Side-chain replacements in a nanobody designed against probable small nuclear ribonucleoprotein G

Target, the eukaryotic probable small nuclear ribonucleoprotein G: MTFGKQADPDLTKLLDKKLAIKLNGNRTVHGILRGFDTFMNIALKDTVEVVSPTEKYEIGMVIIRGNSILLMEPLESMAYVPKTE

Starting nanobody, numbered sequentially along the chain: QVQLVESVGGLVQPGDSLRLSCAASGPIDSLLAVAWFRQVPGKEREFVSHIFSIGVTDYADSVEGRFTISRDSAKRTVYLQMNTLAPEDTAAYYCAAAADGDYFGYFSGNYASWGQGTLVTVSS

Co-folded model of the target and the binder:
Amino acid sequence: MTFGKQADPDLTKLLDKKLAIKLNGNRTVHGILRGFDTFMNIALKDTVEVVSPTEKYEIGMVIIRGNSILLMEPLESMAYVPKTE
Amino acid sequence: QVQLVESVGGLVQPGDSLRLSCAASGPIDSLLAVAWFRQVPGKEREFVSHIFSIGVTDYADSVEGRFTISRDSAKRTVYLQMNTLAPEDTAAYYCAAAADGDYFGYFSGNYASWGQGTLVTVSS
Repeated sequence: MTFGKQADPDLTKLLDKKLAIKLNGNRTVHGILRGFDTFMNIALKDTVEVVSPTEKYEIGMVIIRGNSILLMEPLESMAYVPKTE
Repeated sequence: QVQLVESVGGLVQPGDSLRLSCAASGPIDSLLAVAWFRQVPGKEREFVSHIFSIGVTDYADSVEGRFTISRDSAKRTVYLQMNTLAPEDTAAYYCAAAADGDYFGYFSGNYASWGQGTLVTVSS
């Protein structure tokens, strides 16, 4: 899923999912999507900034400016289909 | 650039309540985050609470359950209701706002606009 190409993104489908967010300046954060607004700003909980494979910082609850997001991807599998039953 | 003005603090007794307000010069809904920080002289500035533009709030562990952050968009004002105050809450309290930058959370360096600060003293 690519952020920034659509006027109407499917953020509601990503609520409560753990996401990887790539930001300007080659920065990456991981967190659980807790909310968003019409300007594509998003709130994440349990957020970790990934500086390198061995350097990660817990940064808690954050709001991320929508126009700073380069890429947004689900972690752990939109390939898991939990609701077939 | 938004200007922030905190209400007057005060001298109170342990167990008292006090409400601080932070009035903004512009629409508060356009601010991605508004936060309260506090600082004791000689110590680093400490996160107290924030409210995000989307309505999500959070609190430092030391104040959770006693302090409540809220906002009134019509009045362009964010409030910090402080209940069950203790001497450990004595500090200069600062309102801060974040409208620029990539993300905003607990770190004071995330915030670009700051009020002048207001002193709250809880005596024993």

All structures and effects on binding were computed rather than measured.

1. Here F52W with D100Q greatly lowered predicted binding relative to the parent sequence, the best design so far and initially the starting nanobody. In the parent, CDR2 Phe52 lay against target Ala43, Met61, Val62 and Ile63, while CDR3 Asp100 only grazed target Arg65. The variant could not be placed reliably on the target. Tryptophan may have been too bulky, but the two replacements were not separated.

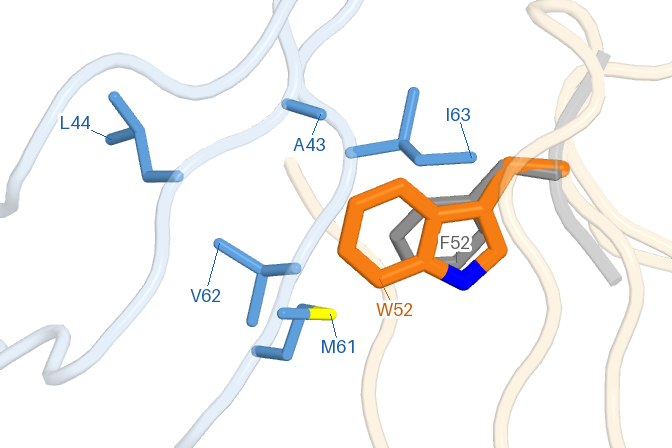
F52W beside target Ala43, Met61, Val62 and Ile63, with the old side chain gray, the new one orange and target residues blue. Only one of the repeated predictions is pictured each time, with dashes for its possible hydrogen bonds; only those that persist from model to model count as bonds in the text.

2. With I54W, predicted affinity fell sharply. The binder's Ile54, in CDR2, had rested on target Gly35, Phe36, Asp37, Ala43 and Ile63. No dependable complex emerged with tryptophan, suggesting that this strand surface could not accommodate a large, rigid ring.

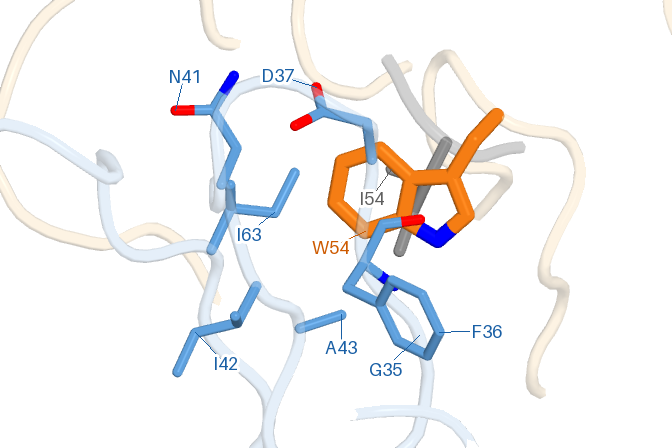
I54W near target Gly35, Phe36, Asp37, Ala43 and Ile63.

3. Against the target, Y103R made for a worse predicted binder. CDR3 Tyr103 had hydrogen-bonded to target Glu49 and packed against Ile59, Val62 and Ile64. Arginine formed a salt bridge with Glu49 and still touched Ile59, but left Val62 and Ile64 and brought positive charge close to target Arg27. Binder Leu32 and Asp102 also lost contacts. The salt bridge apparently did not offset the repulsion and reduced hydrophobic packing.

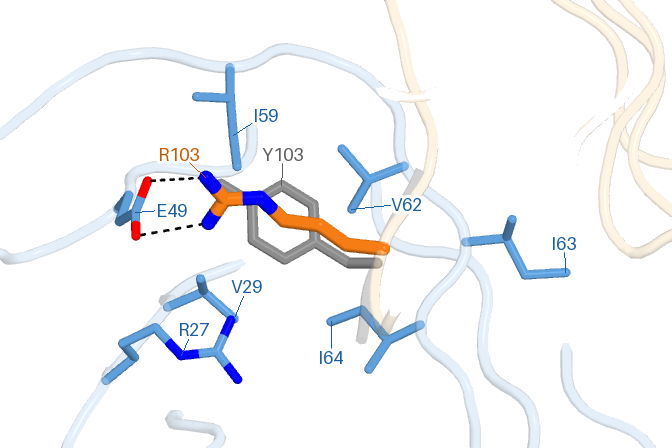
Y103R among target Arg27, Glu49, Ile59, Val62 and Ile64.

4. The L32I replacement weakened modelled affinity. Leu32, in CDR1, had touched target Asn41, Ile63 and Arg65, whereas isoleucine no longer reached Asn41. Because the two side chains are similar in size and hydrophobicity, the position of the branch probably mattered.

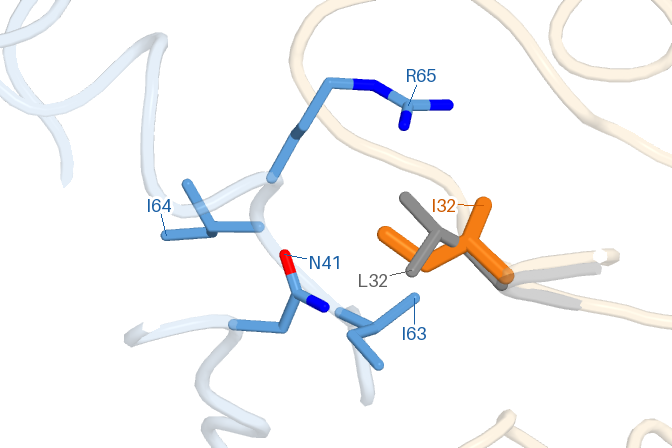
L32I beside target Asn41, Ile63 and Arg65.

5. Within the binder, D58V plus G101Y greatly decreased expected affinity. CDR2 Asp58 had contacted target Met61, and CDR3 Gly101 had made a backbone hydrogen bond with target Arg65. The variant's placement was uncertain, leaving no contacts from which to judge either replacement.

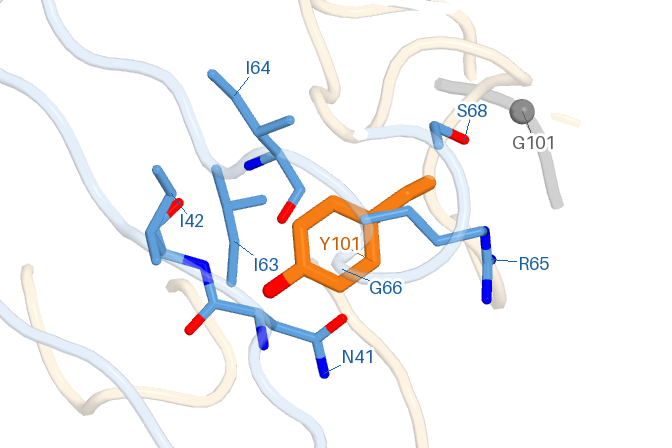
G101Y near target Asn41, Ile63 and Arg65, with the variant overlaid on the parent's pose.

6. Here F52S alone lowered predicted binding by a wide margin, and no reliable binding mode was found. Small, polar serine presumably could not cover the hydrophobic patch of target Ala43, Met61, Val62 and Ile63 as the phenyl ring had.

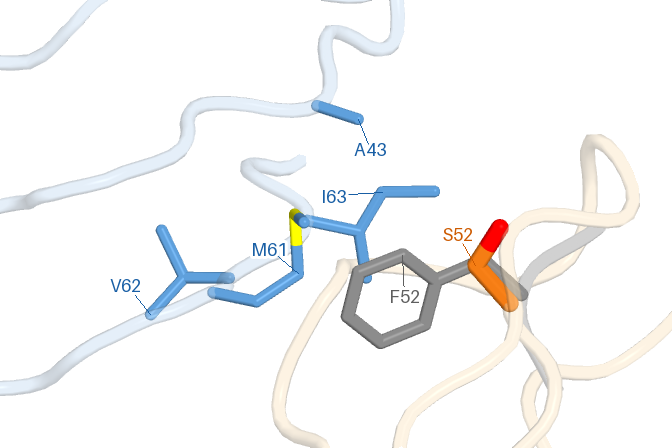
F52S facing target Ala43, Met61, Val62 and Ile63, with the variant superposed on the parent's pose.

7. With F52M, D102Y and F104S together, computed affinity dropped steeply and the complex was poorly defined. In the parent's CDR3, Asp102 had formed a salt bridge with target Arg27, a hydrogen bond with Ser68 and a backbone pairing with Arg65. Binder Phe104 had both packed against target Ile63 and bonded to its backbone. Removing the charge and both phenylalanine rings disturbed several anchors at once, so no single cause could be assigned.

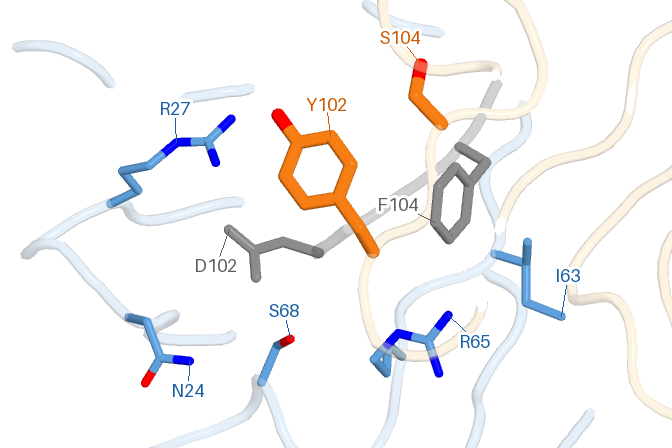
D102Y and F104S near target Arg27, Ile63, Arg65 and Ser68, with the variant laid onto the parent's pose.

8. Against the target, F52L gave a far worse predicted binder, with no trustworthy placement. Leucine preserved the hydrophobic character of binder position 52, so the result suggested that the patch around target Met61 and Ile63 also called for the size or flat shape of phenylalanine.

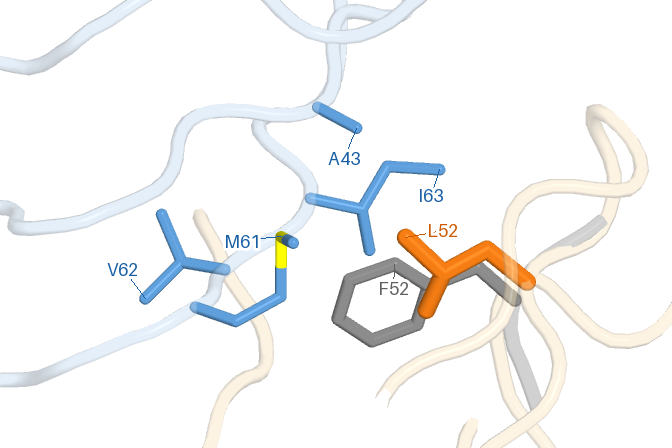
F52L beside target Ala43, Met61, Val62 and Ile63.

9. The pairing of S53R and F104Q greatly weakened predicted affinity. CDR2 Ser53 had only brushed target Asp37 and Ile63, and no dependable complex was obtained to show whether arginine could reach Asp37. Crowding at binder position 53 and a polar glutamine against target Ile63 were both plausible causes.

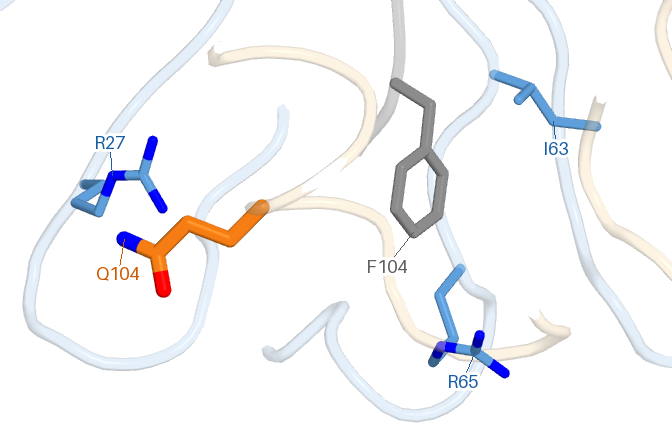
F104Q near target Arg27, Ile63 and Arg65, with the variant overlaid on the parent's pose.

10. Within the binder, G101I plus F104V greatly increased modelled affinity. Ile101 gave up the glycine's backbone hydrogen bond to target Arg65 and made little contact with it, while neighboring Asp100 gained a salt bridge to that arginine. Val104 lost the ring's packing against target Ile63 but kept the backbone hydrogen bond. Both new residues are β-branched and favor extended backbones, which may have steadied CDR3 along the target strand, although neither was tested alone. This design became the parent sequence.

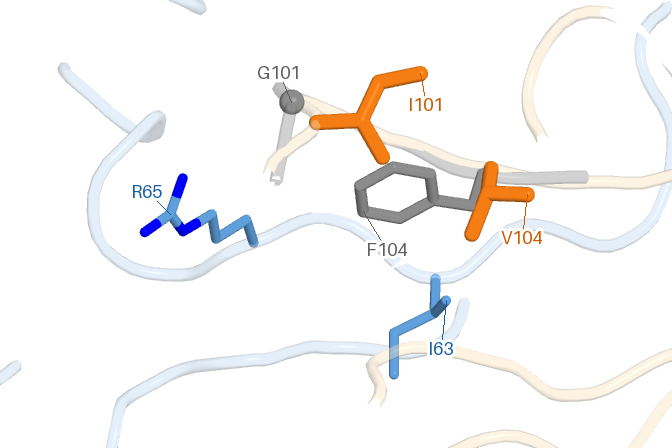
G101I and F104V beside target Ile63 and Arg65.

11. Here D102E lowered predicted binding. Glutamate retained the salt bridge with target Arg27 and the backbone bond with Arg65, but lost the hydrogen bond to Ser68 and the packing against Arg27. With the charge unchanged, the extra methylene probably carried the carboxylate out of position for Ser68.

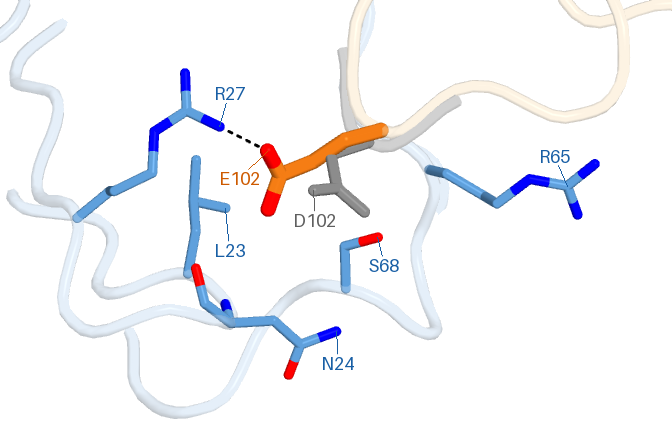
D102E among target Asn24, Arg27, Arg65 and Ser68.

12. When L32V, F52G and Y103F were combined, expected affinity decreased sharply and the binder had no well-defined position. The replacements shortened the side chain facing target Asn41, removed the ring over Met61 and Ile63, and deleted the hydroxyl bonded to Glu49. Given the earlier single replacements of Phe52, glycine there may have sufficed, and little could be concluded about Y103F.

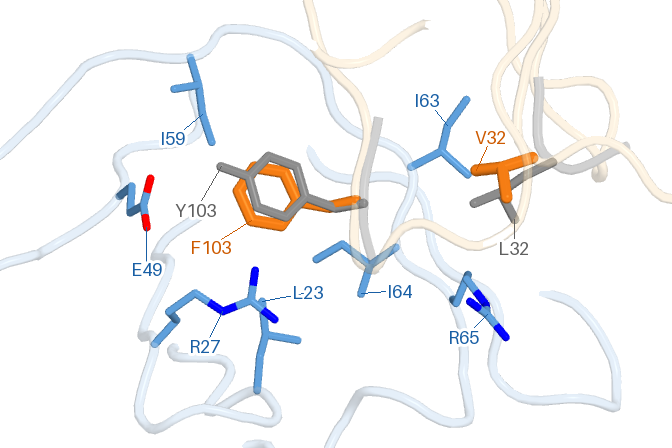
L32V and Y103F near target Leu23, Glu49, Ile59, Ile63 and Arg65.

13. Against the target, Y103I made for a better predicted binder. Isoleucine kept the contacts with target Val62 and Ile64, while giving up Leu23, Ile59 and the hydrogen bond to Glu49. Binder Val104 now packed against target Ile63, although Ile54 lost that contact and Asp102 lost its salt bridge to Arg27. These losses left the gain only partly explained, but a compact hydrophobic residue may have seated CDR3 better than tyrosine or arginine. The design was adopted as the parent sequence.

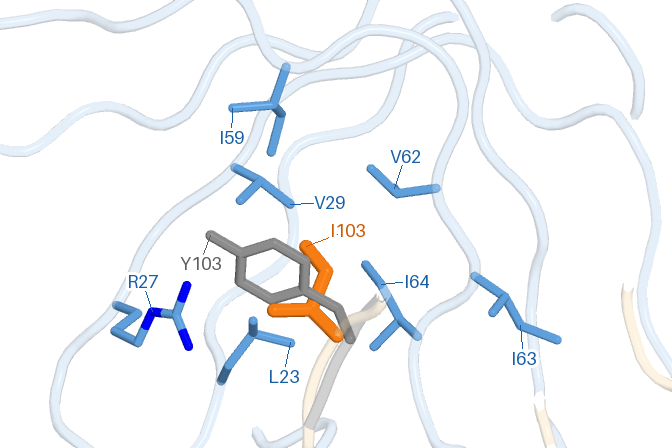
Y103I beside target Leu23, Ile59, Val62 and Ile64.

14. The combination of L32E and V104L strongly weakened computed affinity. Glu32 formed a salt bridge with target Arg65 but lost the leucine's packing against Ile63. Leu104 preserved both the packing and the backbone bond with Ile63, and binder Ile54 gained a contact with target Ile42. Placing a carboxylate beside a hydrophobic surface may have been costly, as may the loss of β-branching at position 104; the design did not distinguish them.

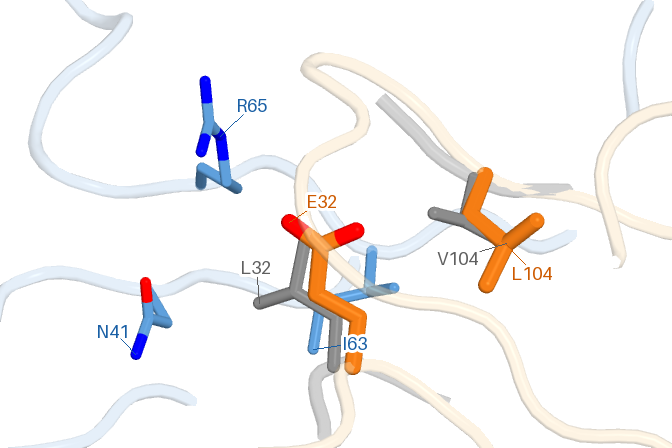
L32E and V104L near target Asn41, Ile63 and Arg65.

15. Within the binder, I54V, G105T and F107S together increased predicted affinity. Val54 stayed on target Gly35, Phe36 and Asp37, exchanging Ala43 for Asn41 and Ile63, and nearby binder Val56 reached target Arg34. In CDR3, Gly105 had scarcely met target Met61 and Val62, whereas Thr105 packed against Val62. Position 107 made no consistent contact before or after. A closer fit of both loops was plausible, but the credit could not be divided. All three replacements passed into the parent sequence.

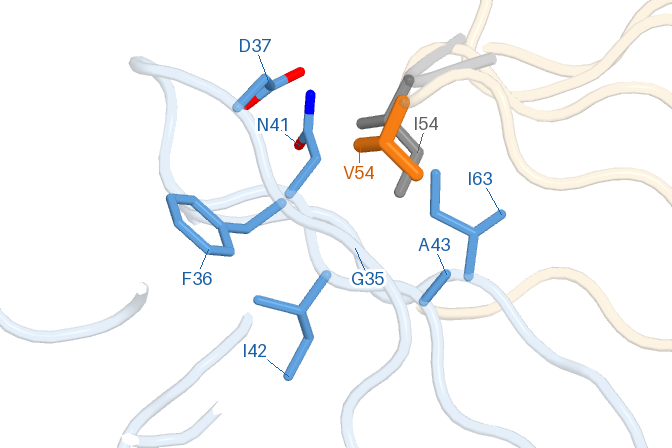
I54V against target Gly35, Phe36, Asp37, Asn41 and Ile63.

16. Here F52M, now on its own, lowered modelled binding. Methionine still touched target Met61, Val62 and Ile63 but not Ala43. Binder Val54 also lost target Ile63, and Asp102 lost the hydrogen bond and packing it had acquired with target Asn24. The flexible chain seemed to fill the site less completely than the ring.

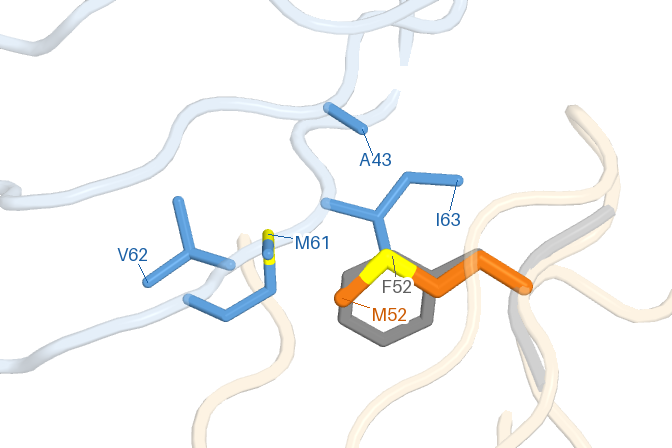
F52M facing target Ala43, Met61, Val62 and Ile63.

17. With V54L, D58G and I103A, predicted affinity decreased greatly. Leu54 shifted from target Gly35 toward Ile42 and Ala43, and Gly58 no longer contacted Met61. Ala103 reached only target Ile64, where isoleucine had by then also covered Leu23 and Val62. Binder Thr105 gained target Ile59, but Leu32, Phe52 and Val56 lost Asn41, Ala43 and Arg34, respectively. Underfilling at position 103 and displacement of CDR2 could both have contributed.

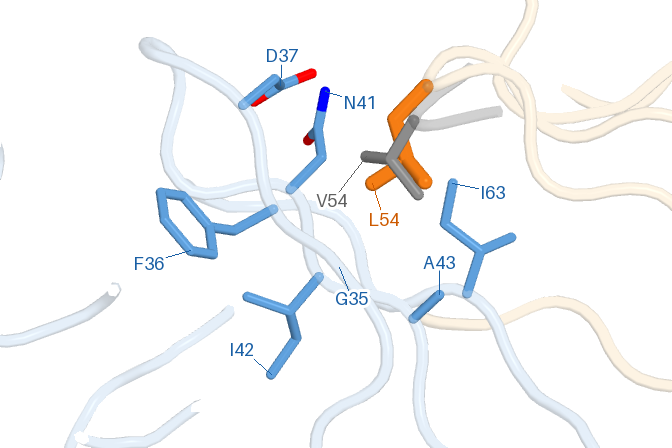
V54L near target Phe36, Asp37, Asn41, Ile42, Ala43 and Ile63.

18. Against the target, T57L, V104T and T105P made for a much worse predicted binder. CDR2 position 57 only skimmed target Met61 with either side chain. Thr104 lost its backbone bond and packing with target Ile63 and touched Ile59 instead, while Pro105 left Val62 and barely met Met61. Binder Asp102 lost both target Asn24 and its backbone bond with Arg65. CDR3 thus appeared to have slipped off the target strand, perhaps because proline restricts the backbone, though the polar threonine could also have been responsible.

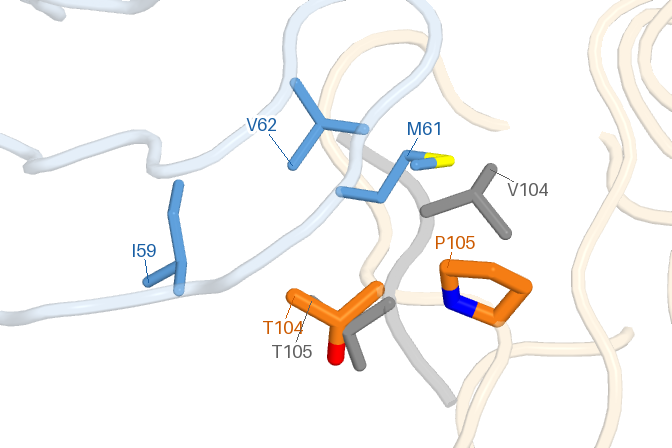
V104T and T105P near target Ile59, Met61 and Val62, with the parent overlaid on the variant's pose.

The best design overall was design 15, which carried I54V, G101I, Y103I, F104V, G105T and F107S. It was predicted to bind far better than the starting nanobody, and its interface was modelled with confidence.

Final nanobody: QVQLVESVGGLVQPGDSLRLSCAASGPIDSLLAVAWFRQVPGKEREFVSHIFSVGVTDYADSVEGRFTISRDSAKRTVYLQMNTLAPEDTAAYYCAAAADIDIVTYSSGNYASWGQGTLVTVSS

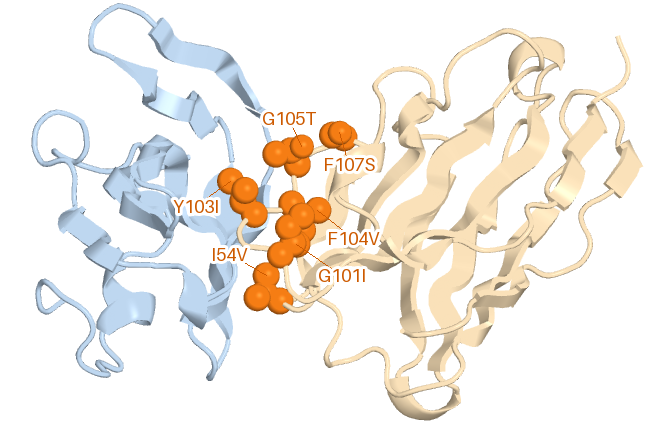
The final complex, with the target pale blue, the binder pale orange and side chains that differ from the start shown as orange spheres.

The predictions favored a binder that covered the hydrophobic target surface from Met61 to Ile64 and paired its CDR3 backbone with target Ile63 and Arg65. In CDR2, they favored phenylalanine at position 52, over target Ala43 and Met61 to Ile63, and a compact hydrophobic residue at 54, against target Gly35 to Asp37. Binder His50, Val56, Asp58 and Tyr106 surrounded target Met61, although none was varied alone. In CDR1, leucine was preferred at position 32, where it spanned target Asn41, Ile63 and Arg65.

In CDR3, the favored designs had β-branched residues at 101 and 103 to 105, of which only Ile103, against target Leu23, Val62 and Ile64, was tested in isolation. Short acidic side chains served the polar edge: binder Asp100 and Asp102 both formed salt bridges with target Arg65, and Asp102 hydrogen-bonded to Asn24 and Ser68.

The predictions argued against every tested replacement of Phe52, tryptophan at 54, isoleucine at 32, glutamate at 102 and arginine at 103. Less certainly, since they appeared only in combinations, they disfavored glutamate at 32, alanine at 103, polar residues at 104 and proline at 105. Salt bridges gained at the expense of hydrophobic packing were not rewarded.